The starting design is a 73-residue minibinder that rests two helices and the loop between them on its target, a PadR N-terminal domain-containing transcription regulator from Actinomycetes.

Target sequence: MLGMVEKHGAGMDSQLRKGVLELVVLTLLEREPTYGGALLDHLKGNEELAVSQGTLYPLLARLRKAGYLDISWEPSPSGPPRKIYAVTDSGRAHLHRLTDLWNSFSAAVSALIR

Starting binder: SEARERIREYGRQWEDFLAEAAASGDPDDQRESVAIFAARSRRFFESLPGFDEAELRRFVRTQLRAKGLLPFL

The binder's first helix reaches from target Q53, Y57 and P58, across strand residues W73, K83 and Y85, to the target loop spanning S78 to P81. The binder's loop and second helix add salt bridges to target R64 and K83, and that helix also meets the target loop. All structures and outcomes here are computed predictions, untested by experiment.

## Mutant 1: D29→T

Problem: Binder D29, in the second helix, forms a salt bridge with target K83. Does D29→T tend to improve or spoil binding?

Solution: It tends to spoil predicted binding. Threonine only grazes target R64 and K83, so the lost charge pair may contribute. Elsewhere, a hydrogen bond to target K65 appears and one to target S78 disappears.

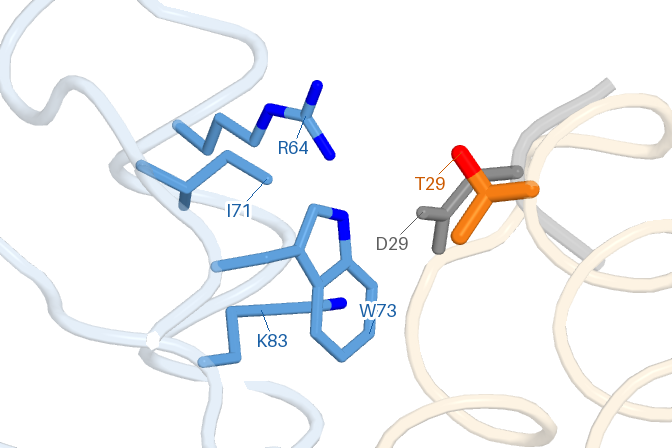
D29→T, with the old side chain gray, the new one orange, and target R64, I71, W73 and K83 blue. In every panel, a dashed line is a polar contact in that particular model; the text goes by what most predictions agree on, which may be fewer bonds.

## Mutant 2: S24→I and D29→Y

Problem: Binder S24, in the first helix, brushes target A61, while binder D29 pairs with target K83. Do S24→I and D29→Y leave affinity intact?

Solution: No, predicted affinity drops. The isoleucine makes only glancing contacts, and the tyrosine lies against target R64. That packing may not repay the lost salt bridge, though either replacement could be responsible.

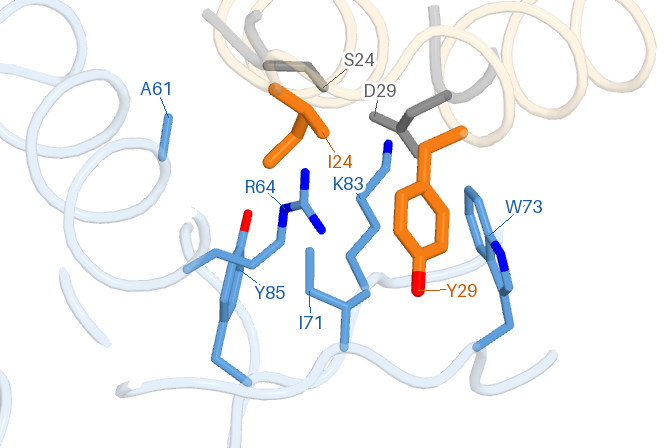
S24→I and D29→Y beside target A61, R64, I71, K83 and Y85.

## Mutant 3: D16→F and D29→W

Problem: Binder D16, in the first helix, skims target Q53 and Y57, and binder D29 pairs with target K83. Is binding enhanced by D16→F with D29→W?

Solution: No, modelled binding is essentially unaltered, and the baseline stays. Phenylalanine meets target Y57, and tryptophan covers target A61, K83 and Y85. The added packing may offset losing the salt bridge and hydrogen bonds to target S78 and Y85.

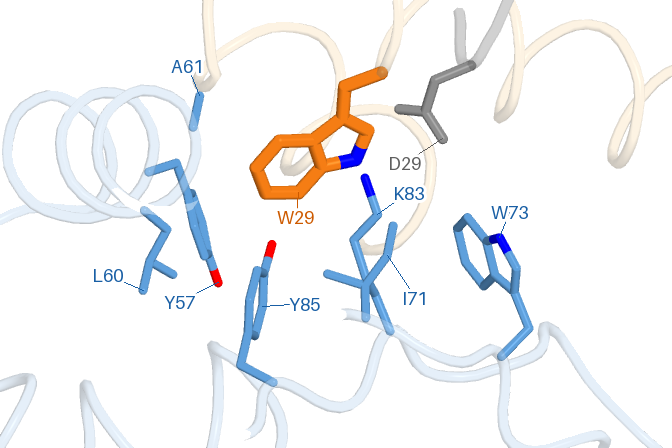
D29→W among target A61, W73, K83 and Y85.

## Mutant 4: E20→A

Problem: Binder E20, in the first helix, lies against target Y57, K83 and Y85, hydrogen bonding to the last. Does E20→A help or harm binding?

Solution: It is predicted to harm it. Alanine retains only target Y57, and binder Q13 loses its bond to target S78. A methyl group is probably too small here.

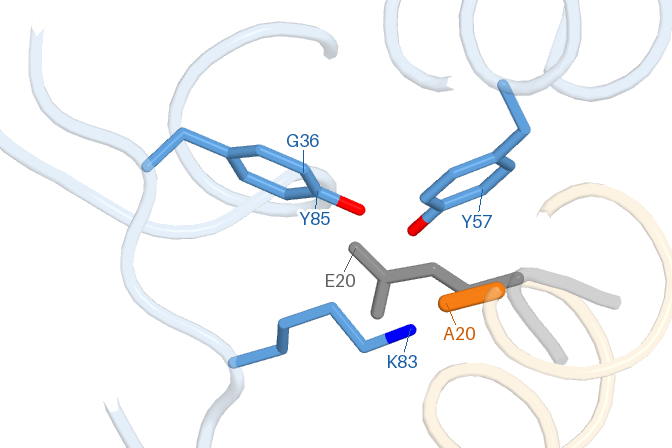
E20→A with target Y57, K83 and Y85.

## Mutant 5: E20→K

Problem: E20→K reverses the binder's charge beside target Y57, K83 and Y85. Does affinity survive?

Solution: Yes, computed affinity is about the same, and the baseline stays. Lysine also retains only target Y57, which binder S24 now joins. Length may matter more here than negative charge.

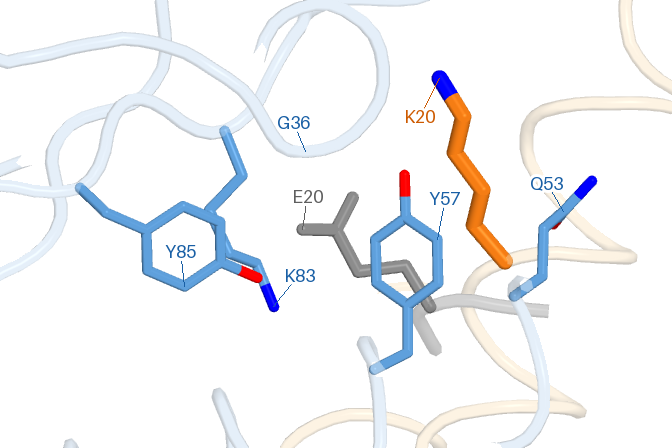
E20→K near target Q53, Y57, K83 and Y85.

## Mutant 6: I36→Y

Problem: Binder I36, in the second helix, rests on target P81. Does I36→Y enhance binding?

Solution: No, predicted binding is diminished. Tyrosine rests on the same proline, so the contacts do not explain the decline.

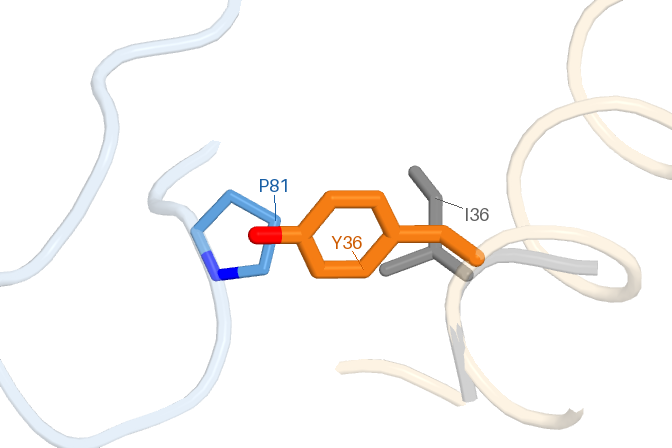
I36→Y beside target P81.

## Mutant 7: E15→N

Problem: Binder E15, in the first helix, hydrogen bonds to target Q53. Does E15→N tend to improve or spoil binding?

Solution: It seems to do neither in the prediction, and is not kept. Asparagine has no lasting target contact, suggesting that the bond contributes little.

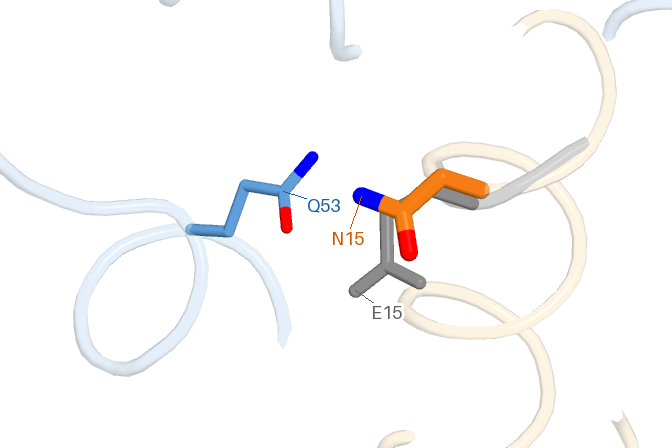
E15→N with target Q53.

## Mutant 8: F17→M

Problem: Binder F17, in the first helix, nestles against target W73, P80 and P81. Does F17→M leave affinity intact?

Solution: Yes, expected affinity holds, and the baseline stays. Methionine keeps only target W73, and binder Q13 loses its bond to target S78. Hydrophobic contact with the tryptophan may suffice.

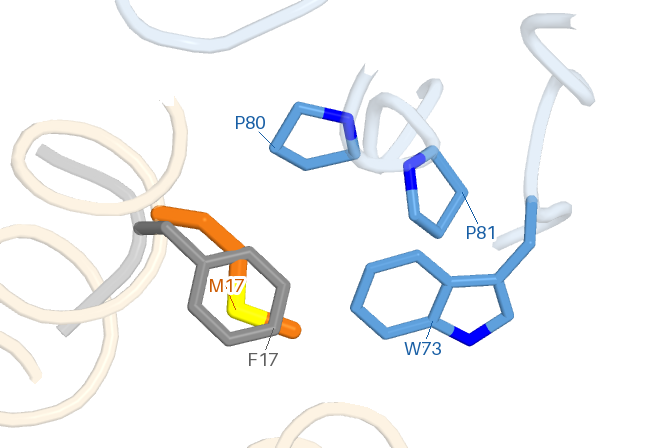
F17→M beside target W73, P80 and P81.

## Mutant 9: E20→Q

Problem: Binder E20 touches target Y57 and K83 and hydrogen bonds to target Y85. Is binding enhanced by E20→Q?

Solution: Yes, predicted binding is enhanced, and this becomes the baseline. Glutamine lies against target Y57 alone, as alanine and lysine do, so contacts do not explain the gain. A long, uncharged side chain may suit this spot best.

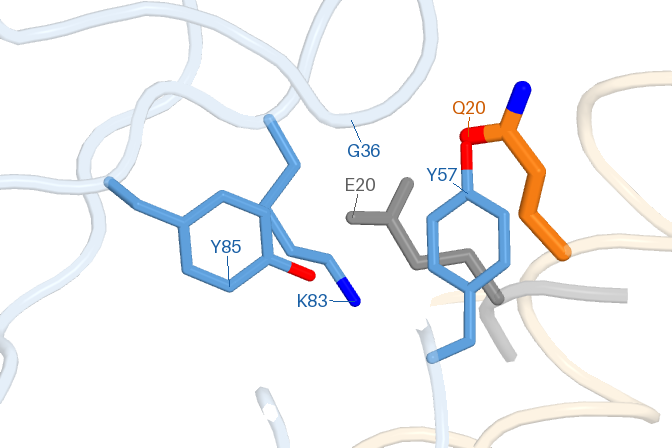
E20→Q with target Y57, K83 and Y85.

## Mutant 10: E32→D

Problem: In this baseline, binder E32 in the second helix leans on target W73 and hydrogen bonds to it. Does E32→D improve or spoil binding?

Solution: It spoils modelled binding. Aspartate holds no stable contact, probably because it is one carbon shorter. The binder shifts, its I36 leaving target W73 and its D16 engaging target Q53 and Y57.

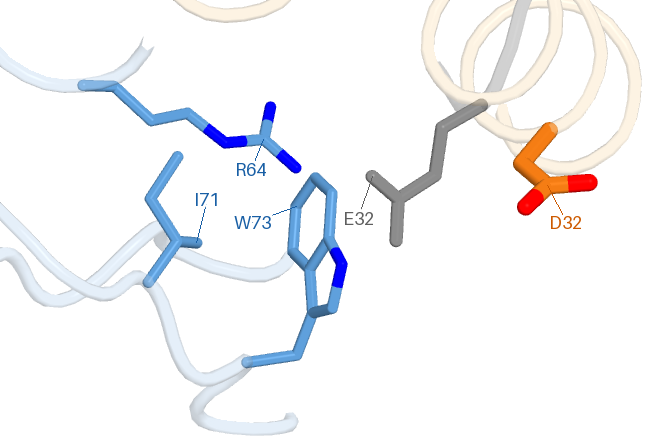
E32→D near target R64, I71 and W73.

## Mutant 11: D29→E

Problem: D29→E lengthens the binder acid paired with target K83. Is affinity preserved?

Solution: No, predicted affinity drops. Glutamate touches target A61 and bridges to both target R64 and K83, added contacts that leave the decline unexplained.

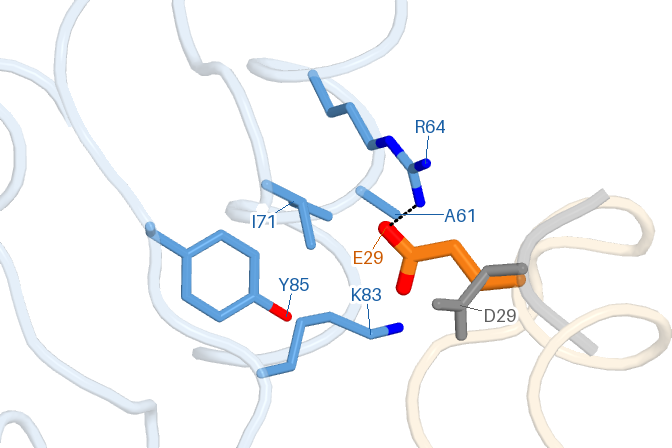
D29→E among target A61, R64 and K83.

## Mutant 12: R40→Y

Problem: Binder R40, in the second helix, hydrogen bonds to the backbone of target G79. Does R40→Y enhance binding?

Solution: Yes, computed binding is enhanced, and the replacement joins the baseline. Tyrosine trades that bond for contact with target P81. Aromatic rings pack well against proline, which may explain the gain.

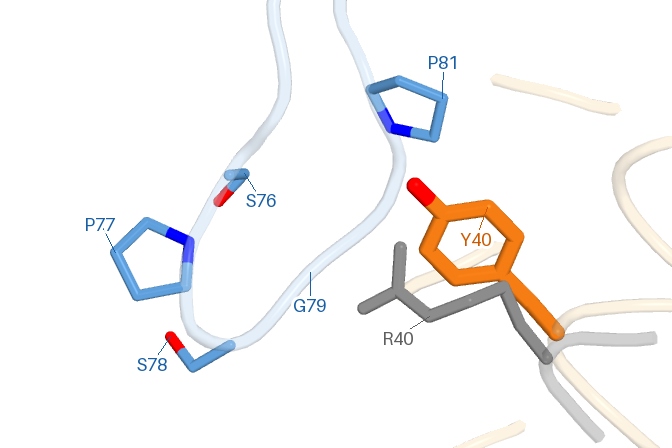
R40→Y beside target S76, P77, S78, G79 and P81.

## Mutant 13: Q13→R and D29→E

Problem: Binder Q13, in the first helix, hydrogen bonds to the backbone of target S78, and binder D29 now pairs with target R64 and K83. Do Q13→R and D29→E together tend to improve or spoil binding?

Solution: They tend to improve predicted binding, and both enter the baseline. Arginine keeps the bond and presses against target S78, while glutamate keeps both bridges and adds target A61. Binder E32 trades its hydrogen bond to target W73 for a bridge to target K83, and binder F17 leaves target P81. Since D29→E alone fares worse on an earlier baseline, its effect may depend on context, and neither replacement can take sole credit.

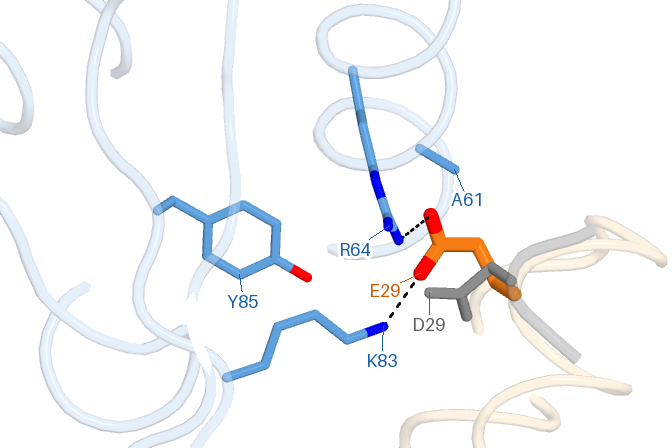
D29→E with target A61, R64, K83 and Y85.

## Mutant 14: E32→D

Problem: Binder E32 now forms salt bridges with target R64 and K83 while leaning on target W73. Does E32→D leave affinity intact here?

Solution: No, predicted affinity drops sharply. Aspartate merely grazes target R64. The charge is unchanged, so reach again seems to matter.

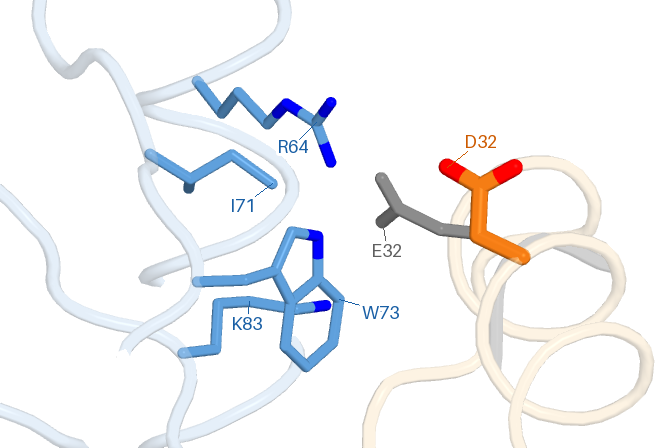
E32→D near target R64, W73 and K83.

## Mutant 15: R13→M

Problem: Binder R13 touches target S78 and bonds to its backbone. Is binding enhanced by R13→M?

Solution: No, modelled binding is essentially unaltered, and arginine stays. Methionine lies along target S78, G79 and P80, and binder F17 regains target P81. Packing apparently compensates for the hydrogen bond.

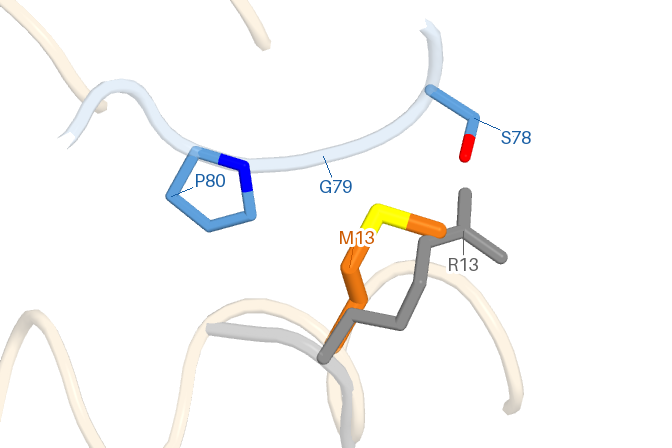
R13→M beside target S78, G79 and P80.

## Mutant 16: W14→Q and A23→I

Problem: In the binder's first helix, W14 covers target P80 and P81, and A23 meets target Q53 and Y57. Do W14→Q and A23→I help or harm binding?

Solution: They greatly harm predicted binding. Glutamine retains only target P80, while isoleucine keeps alanine's partners. New contacts from binder R13 and Y40 to the target loop do not compensate. The lost ring, the added bulk or both could be responsible.

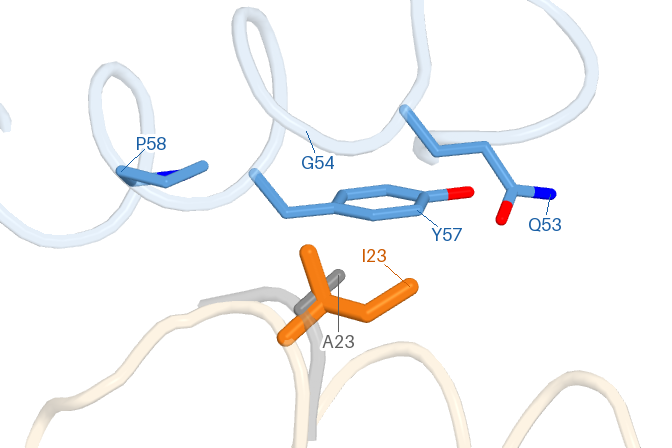
A23→I with target Q53, G54, Y57 and P58.

## Mutant 17: D26→Y

Problem: D26, in the binder's loop, touches target A61 and forms a salt bridge with target K65. Does affinity survive D26→Y?

Solution: No, computed affinity falls steeply. Tyrosine lies against target K65 but cannot pair with its charge, which probably accounts for the loss.

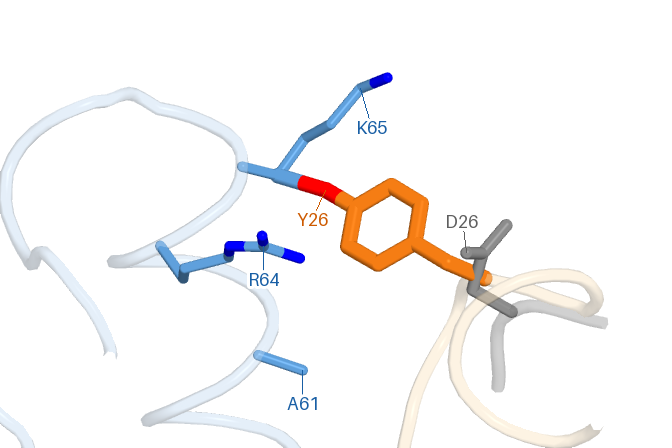
D26→Y near target A61, R64 and K65, with the old binder overlaid on the new pose.

## Mutant 18: F17→Y and E29→Q

Problem: Binder F17 rests on target W73 and P80, and binder E29 touches target A61 and bridges to target R64 and K83. Do F17→Y and E29→Q enhance binding?

Solution: No, predicted binding is greatly diminished. Tyrosine keeps the same partners, while glutamine touches target A61 and R64 and hydrogen bonds to the alanine's backbone. Binder A23, S24 and D26 each lose packing. The missing salt bridges are a plausible cause, though the added hydroxyl may contribute.

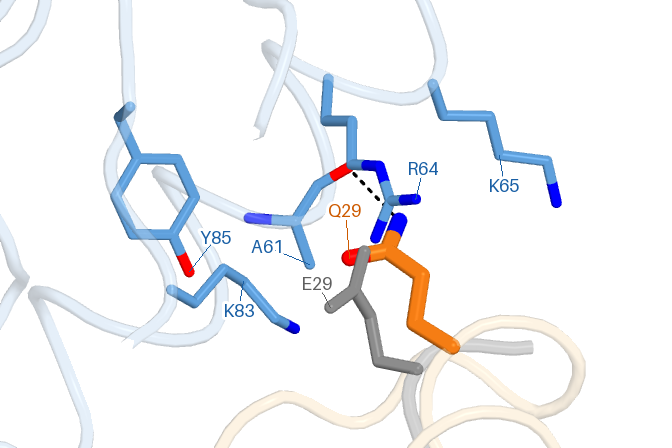
E29→Q among target A61, R64, K65 and K83.

## Mutant 19: E29→G and E32→K

Problem: Binder E29 and E32 both pair with target R64 and K83, and touch target A61 and W73 respectively. Do E29→G and E32→K tend to improve or spoil binding?

Solution: They are predicted to spoil it severely. Glycine scarcely reaches target K83, and lysine keeps only target W73. Binder D26 switches from target K65 to R64, and binder A23 and S24 lose packing. Charge repulsion and glycine's tendency to loosen helices may both contribute.

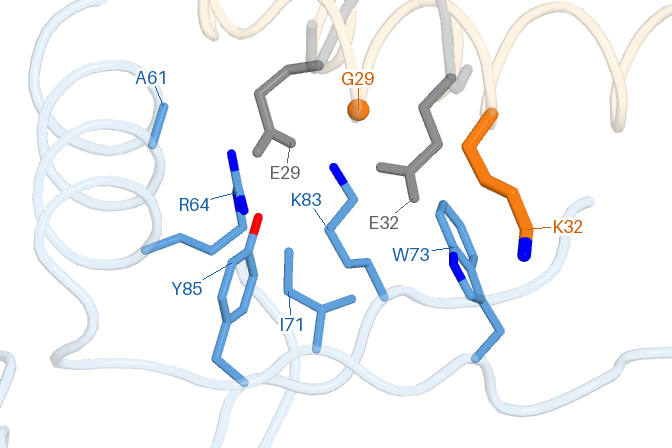
E29→G and E32→K with target A61, R64, W73 and K83.

## What the target wants

The best design carries Q13→R, E20→Q, D29→E and R40→Y. Its predicted binding is far better than the starting design's, and its interface is modelled with confidence.

Final binder: SEARERIREYGRRWEDFLAQAAASGDPDEQRESVAIFAAYSRRFFESLPGFDEAELRRFVRTQLRAKGLLPFL

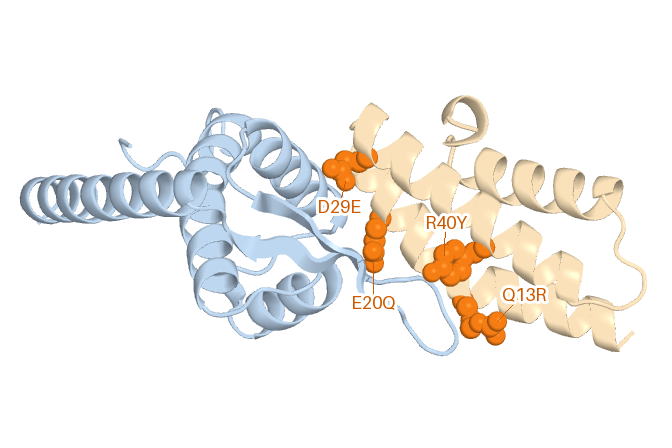
The final complex, with the target pale blue, the binder pale orange, and side chains that differ from the start as orange spheres.

The predictions favor acids facing the target's basic patch of R64, K65 and K83: aspartate at binder position 26 and glutamate at 32, where length matters as well as charge. They also favor an acid at binder position 29, although glutamate there comes out ahead only in combination with other replacements.

Against target W73, P80 and P81, the favored design places binder W14, F17, I36 and Y40, a largely aromatic surface. Binder position 20 does best with neutral glutamine beside target Y57. There is latitude for methionine at binder position 13 and, at least in the starting design, for methionine at 17 and asparagine at 15.

In the binder, the predictions argue against shortening E32, stripping charge from the acidic cluster, and placing alanine at 20 or tyrosine at 36. They also disfavor removing the W14 ring while enlarging A23.